A methionine sits midway along a helical face of our target, with a tyrosine one turn to one side and a glutamate one turn to the other. The protein is a RinA family phage transcriptional activator from Eubacteriales, or possibly one domain of it.

Target sequence: MTEIDKNILIEYSDALARVKLLREQLQKKEDHLDRLRERGYLVADTVTKGKRGKKPLGTAVIIGYPVPESQRAAKAYERSYVILMDEEQMLLELINQVEEYIAGIDKVEIRNIMTLYYVENMNWVQVAHRMNDLYKDQVSKGKIRCYTDSSCRQKHDRFLEKD

The starting design is an 89-residue minibinder: GRSDERRERRRHFRQRIEQFEEMVERYQRFARRQGNRELERRFRELLQSFRDLKDSGVPNQEALRQLRAELARIMRRVGFFLRRRERRD

Modelled complex:
């Protein structure tokens, strides 16, 4: 196993943080479009009444006319969607590389900590809780010390310093 | 003991799948809004595959990796569709 693989963990963590932010921003834009639709600003203006040419465009067309605000909001949403999609494609590739790196770790304890933190996307408090569940027999018998957020982070940091 | 470890592994595996389910659902909705029936169908079928894997109750990392690879393939088709549409505008 070469050391180059541990830098993949930093790349993954950065990508995950970017995706998380972009998902939140996209949700806000989707909510904004939903509010405009509820007020009738996004009612379809593409329905043409009177294909026979004698009917007026009617109230539905007038009610459904997109205002410039709704057009700008839709365009902003689509641009954000493309950006998020590109980042999520990169994230999928990084997940595979992270899993390969972690699978190569010999110590089961460290592999478990890394899996919970990077693959399951847990914070260190959650990692500690899950490690205490995984090893509860050994912890309750005093064979190993209870995990804390700091002890899990320390084991992670020490492993990466040596790897 | 060992039964607890198996239950925890199943729980972790299900949680990992649920994150992908949410992602695929978003892409399915987007394809529907874009009127692309082929892409919507592909995401719908993929979503069902993730759900089937989750409901099997058996942690299967190779199966999950294969579904992620399929997701990446379909996503590239979405990217191509959007870039072609944008160049026409």
């Amino acid at each position: 196993m070469t050391e180059i693989d541990k830098n993949i963990l930093i790349e993954y963590s950065d990508a995950l943080a970017r995706v998380k932010l972009l998902r939140e921003q996209l949700q806000k834009k989707e909510d904004h479009l939903d509010r405009l639709r509820e007020r009738g600003y996004l009612v379809a203006d593409t329905v043409t009444k009177g294909k026979r040419g004698k009917k007026p465009l009617g109230t539905a067309v007038i009610i459904g006319y997109p205002v410039p605000e709704s057009q700008r909001a839709a365009k902003a949403y689509e641009r954000s969607y493309v950006i998020l999609m590109d980042e999520e494609q990169m994230l999928l590739e990084l997940i595979n590389q992270v899993e390969e790196y972690i699978a190569g770790i010999d110590k089961v304890e460290i592999r478990n900590i890394m899996t919970l933190y990077y693959v399951e996307n847990m914070n260190w408090v959650q990692v500690a809780h899950r490690m205490n569940d995984l090893y509860k027999d050994q912890v309750s018998k005093g064979k190993i010390r209870c995990y804390t957020d700091s002890s899990c982070r320390q084991k992670h940091d020490r492993f990466l310093e040596k790897d | 003991g060992r039964s607890d470890e198996r239950r925890e592994r199943r729980r972790h595996f299900r949680q990992r799948i649920e994150q992908f389910e949410e992602m695929v659902e978003r892409y399915q909705r987007f394809a529907r809004r874009q009127g692309n029936r082929e892409l919507e169908r592909r995401f719908r079928e993929l979503l069902q595959s993730f759900r089937d894997l989750k409901d099997s109750g058996v942690p299967n990392q190779e199966a999950l990796r294969q579904l992620r690879a399929e997701l990446a393939r379909i996503m590239r088709r979405v990217g191509f569709f959007l870039r072609r549409r944008e160049r026409r505008d």

Its first and third helices cover that methionine, the target's Met85, along with neighbors Tyr81, Glu88 and Leu92. The first helix continues toward the target's Glu120 and Arg130. All structures and binding changes here are computed, with nothing measured in a lab.

## Mutant 1: Arg26 and Arg68

Mutating the binder's Arg26 to Gln and Arg68 to Tyr shifts predicted binding unfavorably relative to the start. Arg26 forms a salt bridge with target Glu88, while Arg68 bridges to target Glu99 and hydrogen bonds to Asn96. Their neutral replacements only graze the surface. Lost charge pairing is a plausible cause, though we can't divide the blame.

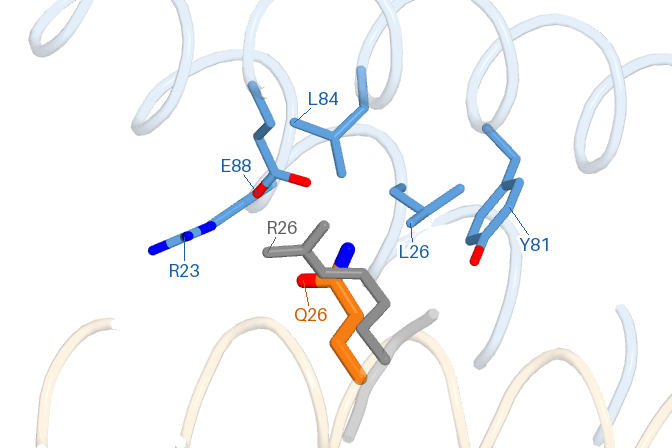
Arg26 to Gln near target Arg23, Tyr81 and Glu88, with the old side chain gray, the new one orange and target residues blue. Each close-up shows one of several predicted models, with close polar atoms joined by dashes; the text counts only contacts that most of the models share.

## Mutant 2: Phe30 and Arg33

Carrying Phe30 to Leu and Arg33 to Gln, the binder is about unchanged in predicted binding. Leu30 keeps target Tyr81 and trades Tyr77 for Met85, while Gln33 gives up arginine's links to target Glu30 and Tyr77. The pose shifts, and new hydrogen bonds to the target backbone may compensate. We keep the starting design.

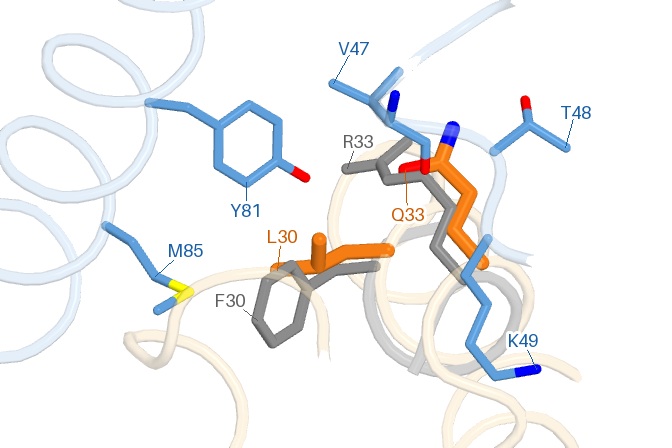
Phe30 to Leu and Arg33 to Gln, with the old binder overlaid on the new pose and target Tyr81 and Met85 among the residues drawn.

## Mutant 3: Glu5 and Arg85

With Glu5 to Tyr and Arg85 to Asn, computed binding strength holds roughly steady. Glu5 hardly reaches the target, whereas the tyrosine rests against its Arg130 and Asp133. On the third helix, Asn85 drops the salt bridge to target Glu78. These changes may cancel, or both may matter little.

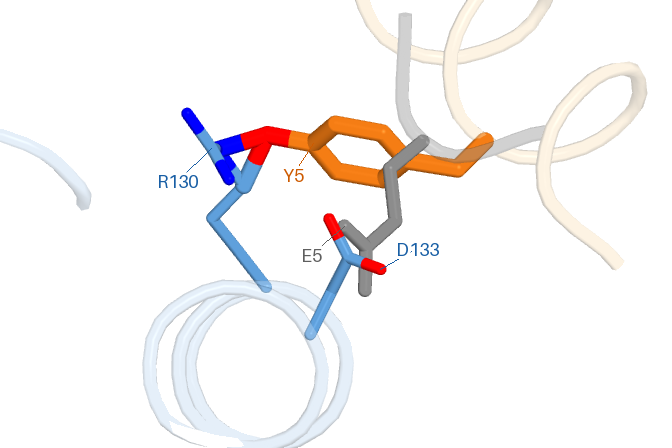
Glu5 to Tyr by target Arg130 and Asp133, with the old binder overlaid on the new pose.

## Mutant 4: Tyr27 and Met75

Placing Tyr27 to Ile and Met75 to Leu in the best design so far sharply weakens predicted binding. Tyr27 lies against target Tyr81, Met85 and Glu88 and hydrogen bonds to that glutamate. Isoleucine is too short to do the same and has no hydroxyl. Met75 spans target Met85, Glu88 and Gln89, but leucine retains only Met85. Thinning this central patch from both helices probably explains the drop.

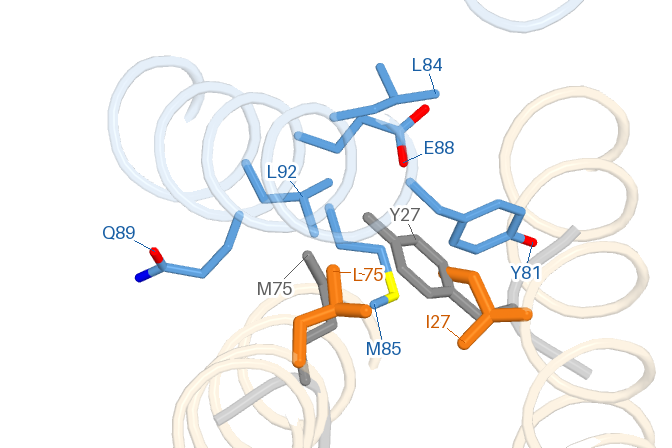
Tyr27 to Ile and Met75 to Leu around target Tyr81, Met85, Glu88 and Gln89.

## Mutant 5: Asp4 and Arg85

With Asp4 to Pro and Arg85 to Leu, the binder is expected to bind about as well as the start. Their salt bridges, to target Lys136 and Glu78 respectively, disappear, and neither replacement finds a lasting partner. The pose moves and the binder's Arg76 pairs with target Glu93. Those outlying bridges look dispensable, perhaps because water competes well for exposed charges.

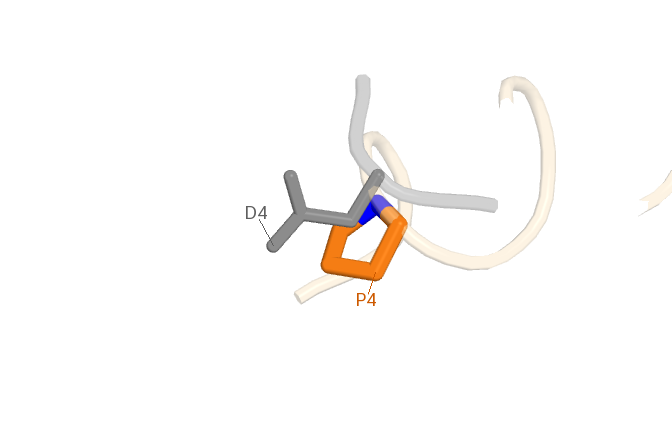
Asp4 to Pro, with the old binder overlaid on the new pose and no target residue near enough to draw.

## Mutant 6: Leu82 and Arg85

For the Leu82 to Phe and Arg85 to Glu variant, predicted affinity stays much the same. Leu82 only brushes target Val82 and Met85, while the larger ring settles onto Met85 in a shifted pose. The binder's Glu85 loses the pairing with target Glu78, so even a charge reversal seems tolerable there.

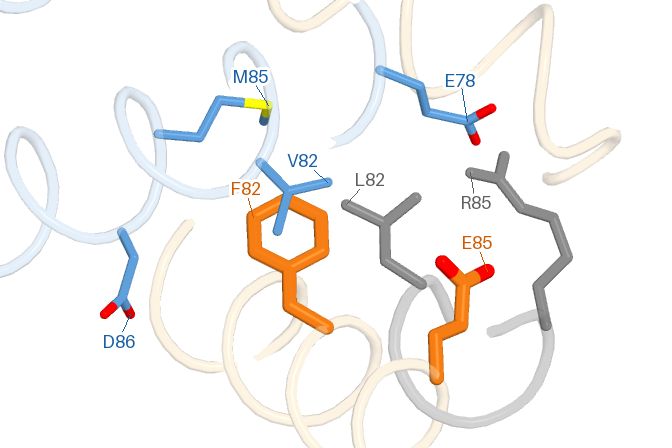
Leu82 to Phe and Arg85 to Glu opposite target Glu78, Val82, Met85 and Asp86.

## Mutant 7: Met75 and Leu82

Introducing Met75 to Thr and Leu82 to Ala leaves modelled binding about where it was. Thr75 keeps only target Gln89, and Ala82 falls out of reach. The binder repositions, with His12 and Arg16 hydrogen bonding to the target backbone. Met75 can apparently be spared in this setting, which points suspicion for mutant 4 toward Tyr27.

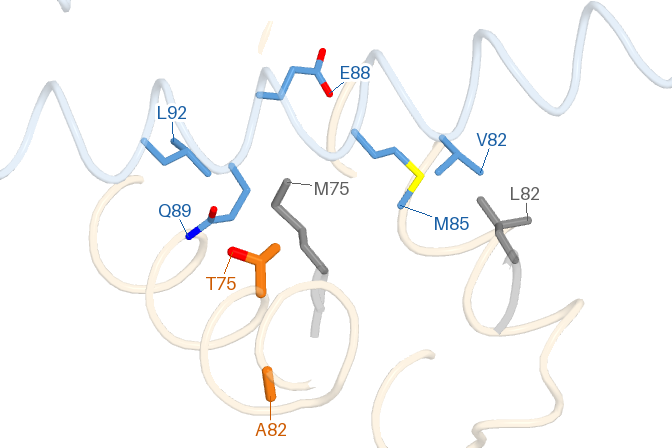
Met75 to Thr and Leu82 to Ala near target Val82, Met85 and Gln89.

## Mutant 8: Gln34 and Leu82

Given Gln34 to Phe and Leu82 to Glu, the binder is impaired in predicted binding. The original residues touch the target only lightly, and their replacements make no stable contact. As the pose shifts, Tyr27 leaves target Tyr81 and Met75 leaves Glu88. Since position 82 has accepted both Phe and Ala, a negative charge near target Asp86 may be the trouble, though Phe34 could contribute.

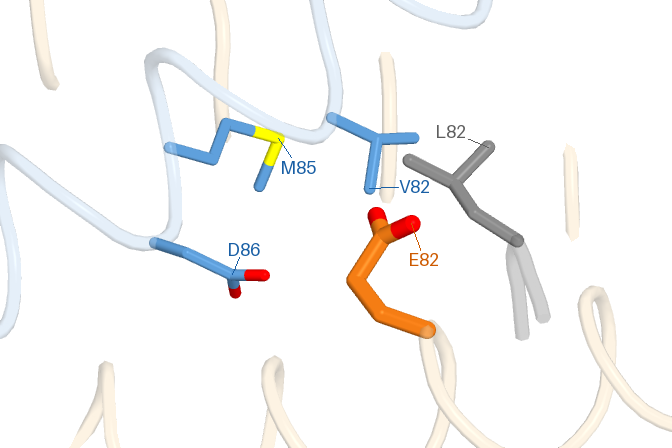
Leu82 to Glu beside target Val82, Met85 and Asp86.

## Mutant 9: Arg26 and Ala72

With Arg26 to Trp and Ala72 to Trp, computed binding strength falls steeply. Originally, Arg26 engages target Tyr81 and Glu88, and Ala72 sits just off target Gln89 and Leu92. The mutant can't be placed reliably on the target, so it has no contacts we can trust. Crowding by one or both bulky rings is a reasonable guess.

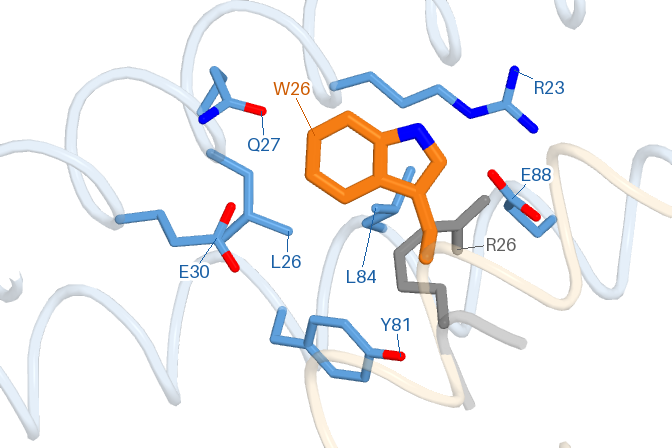
Arg26 to Trp among target Arg23, Leu26, Tyr81 and Glu88.

## Mutant 10: His12 and Glu86

Adding His12 to Ser and Glu86 to Met moves predicted binding in a favorable direction. His12 leans on target Leu116, Glu120 and Arg130, whereas the small serine hydrogen bonds to Glu120. Glu86 has no regular partner, but methionine reaches target Arg79. The binder's Gln61 also gains a hydrogen bond to target Glu99. Either mutation could be responsible, and both carry forward in the new best design so far.

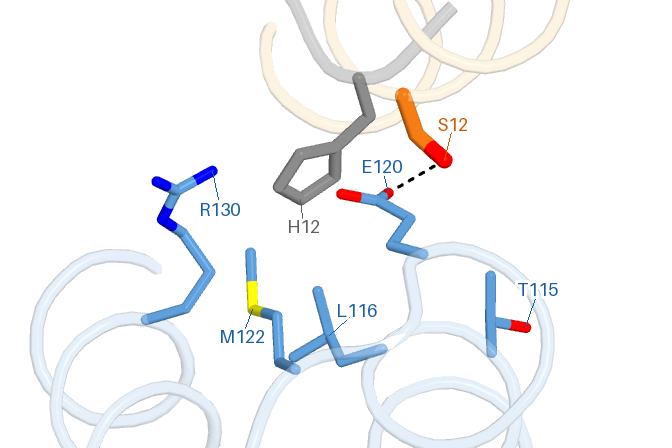
His12 to Ser near target Leu116, Glu120 and Arg130.

## Mutant 11: Phe30 and Arg85

Carrying Phe30 to Gly and Arg85 to Asn, the binder is predicted to roughly match mutant 10. Glycine gives up most of the contact with target Tyr77 and Tyr81, and the bridge to target Glu78 goes again. New contacts from the binder's Arg26 and Tyr27 may help, but don't fully explain why losing a whole ring costs so little.

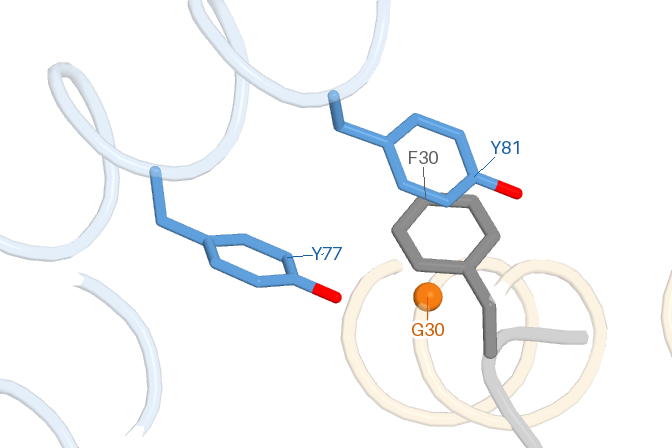
Phe30 to Gly opposite target Tyr77 and Tyr81.

## Mutant 12: Arg33 and Met75

In the Arg33 to Met and Met75 to Ser variant, expected affinity declines from that of mutant 10. Met33 cannot form the salt bridge to target Glu30. Ser75 trades broad coverage of target Met85, Glu88 and Gln89 for a backbone-mediated hydrogen bond with Gln89. Both positions have tolerated changes before, so the cost may be cumulative, including the binder's Glu8 letting go of target Arg130 and Leu134.

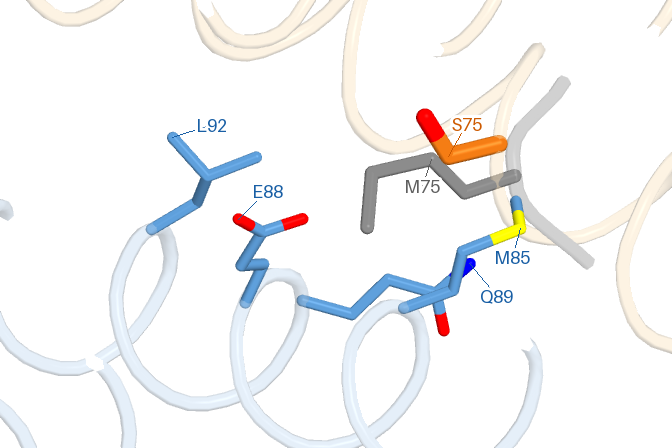
Met75 to Ser near target Met85, Glu88, Gln89 and Leu92.

## Mutant 13: Arg16 and Val78

Putting Arg16 to Val and Val78 to Asn into the best design so far lowers predicted binding. Arg16 bridges to target Glu99 and lies against Val119, while valine merely skims Asn121. Polar Asn78 abandons the hydrophobic contact with target Met85, and the pose shifts. Other mutants lose the Arg16 bridge without harm, so that alone is unlikely to explain the result.

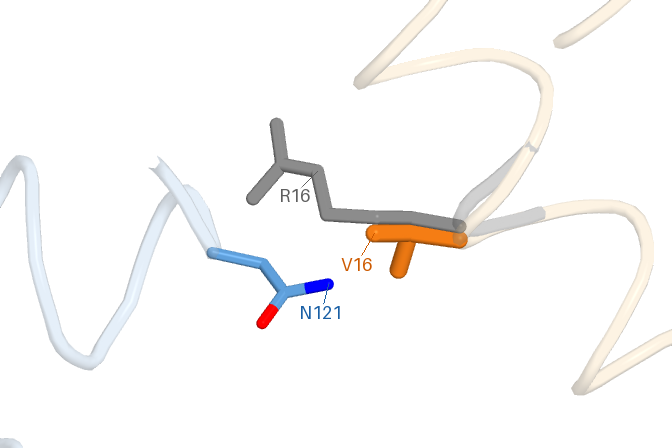
Arg16 to Val near target Asn121, with the old binder overlaid on the new pose.

## Mutant 14: Asp4 and Tyr27

With Asp4 to Leu and Tyr27 to Phe, the binder is modelled as weaker than mutant 10. Leu4 removes a like-charge encounter with target Asp137 and makes little contact itself. Phe27 still meets target Tyr81 and Met85 but cannot hydrogen bond to Glu88. Position 4 tolerated proline earlier, making the missing hydroxyl the likelier cause.

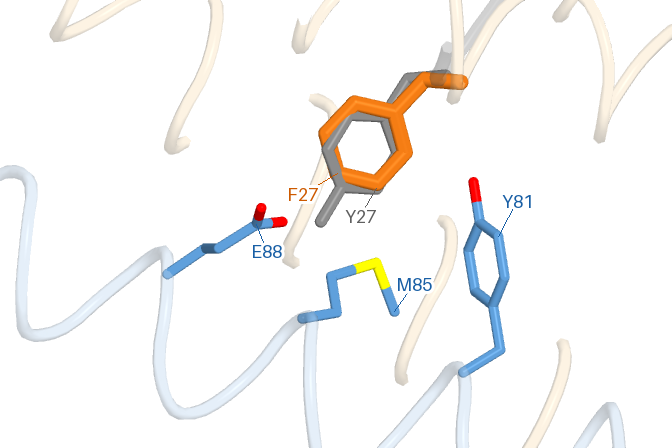
Tyr27 to Phe against target Tyr81, Met85 and Glu88.

## Mutant 15: Arg26 and Arg33

For the Arg26 to Ile and Arg33 to Trp variant, predicted strength stays near that of mutant 10. The salt bridges to target Glu88 and Glu30 are lost. Instead, Ile26 nestles against target Arg23, Tyr81 and Leu84, and Trp33 covers target Leu33, Ala74 and Tyr77. This packing, plus new salt bridges from the binder's Glu22 and Arg29, may offset the loss. Mutant 10 remains our base.

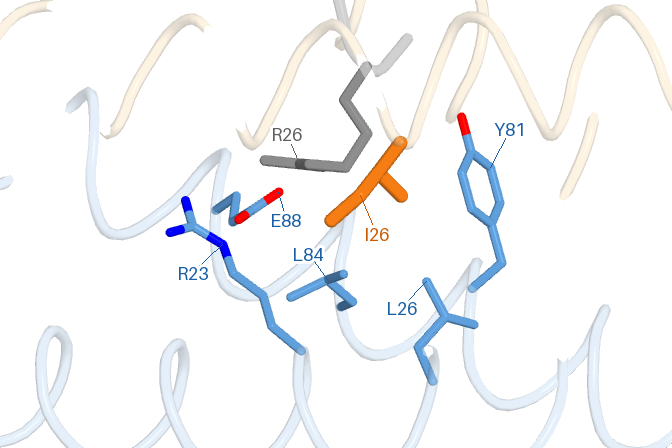
Arg26 to Ile by target Arg23, Tyr81, Leu84 and Glu88.

## Mutant 16: Ala72 and Arg76

Bringing Ala72 to Val and Arg76 to Lys into the best design so far improves predicted binding. Ala72's backbone hydrogen bond with target Gln89 gives way to valine packing against Leu92, which the binder's Arg68 now contacts too. The binder's Gln15 also meets target Glu120. Lys76, like the arginine, only grazes Gln89, so valine is the more plausible contributor, though it isn't tested alone. Both mutations are kept.

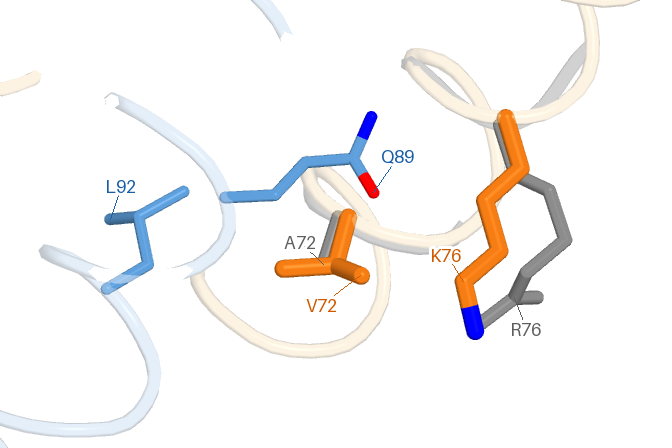
Ala72 to Val and Arg76 to Lys beside target Gln89 and Leu92.

## What this target wants

Mutant 16 is the best overall, combining Ser12, Val72, Lys76 and Met86. It has a confidently modelled interface and far better predicted binding than the start.

Final sequence: GRSDERRERRRSFRQRIEQFEEMVERYQRFARRQGNRELERRFRELLQSFRDLKDSGVPNQEALRQLRAELVRIMKRVGFFLRRRMRRD

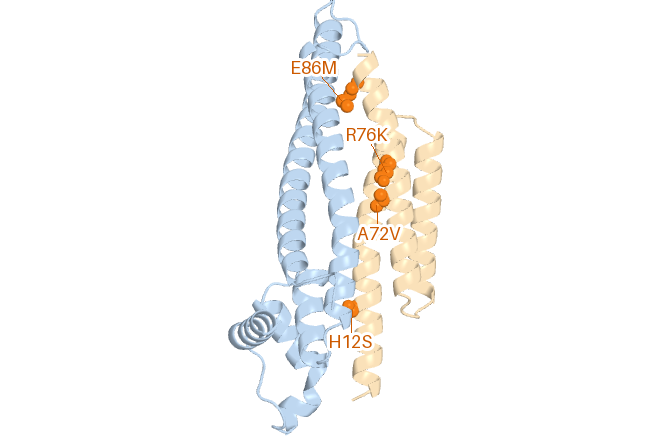
The final complex, with the target pale blue, the binder pale orange and side chains that differ from the start as orange spheres.

The predictions favor a hydrophobic center over target Met85 and Leu92, supplied by the binder's Phe20, Met23, Leu71, Val72, Met75 and Val78. They favor tyrosine at binder position 27, where the ring meets target Tyr81 and Met85 and the hydroxyl can reach Glu88.

Around that center, the preferred design puts Arg16 and Arg68 opposite target Glu99 and a small hydrogen bonder, Ser12, opposite Glu120. Binder positions 26 and 33 seem to accept either arginines or well-fitted hydrophobic groups, while 4, 30 and 85 look forgiving.

Because the mutations come in pairs, the warnings are inferences. The predictions argue against replacing the binder's Tyr27, putting tryptophans at both 26 and 72, stripping the charges from 26 and 68 together, or placing Ser75, Asn78 or Glu82 near the target's Met85.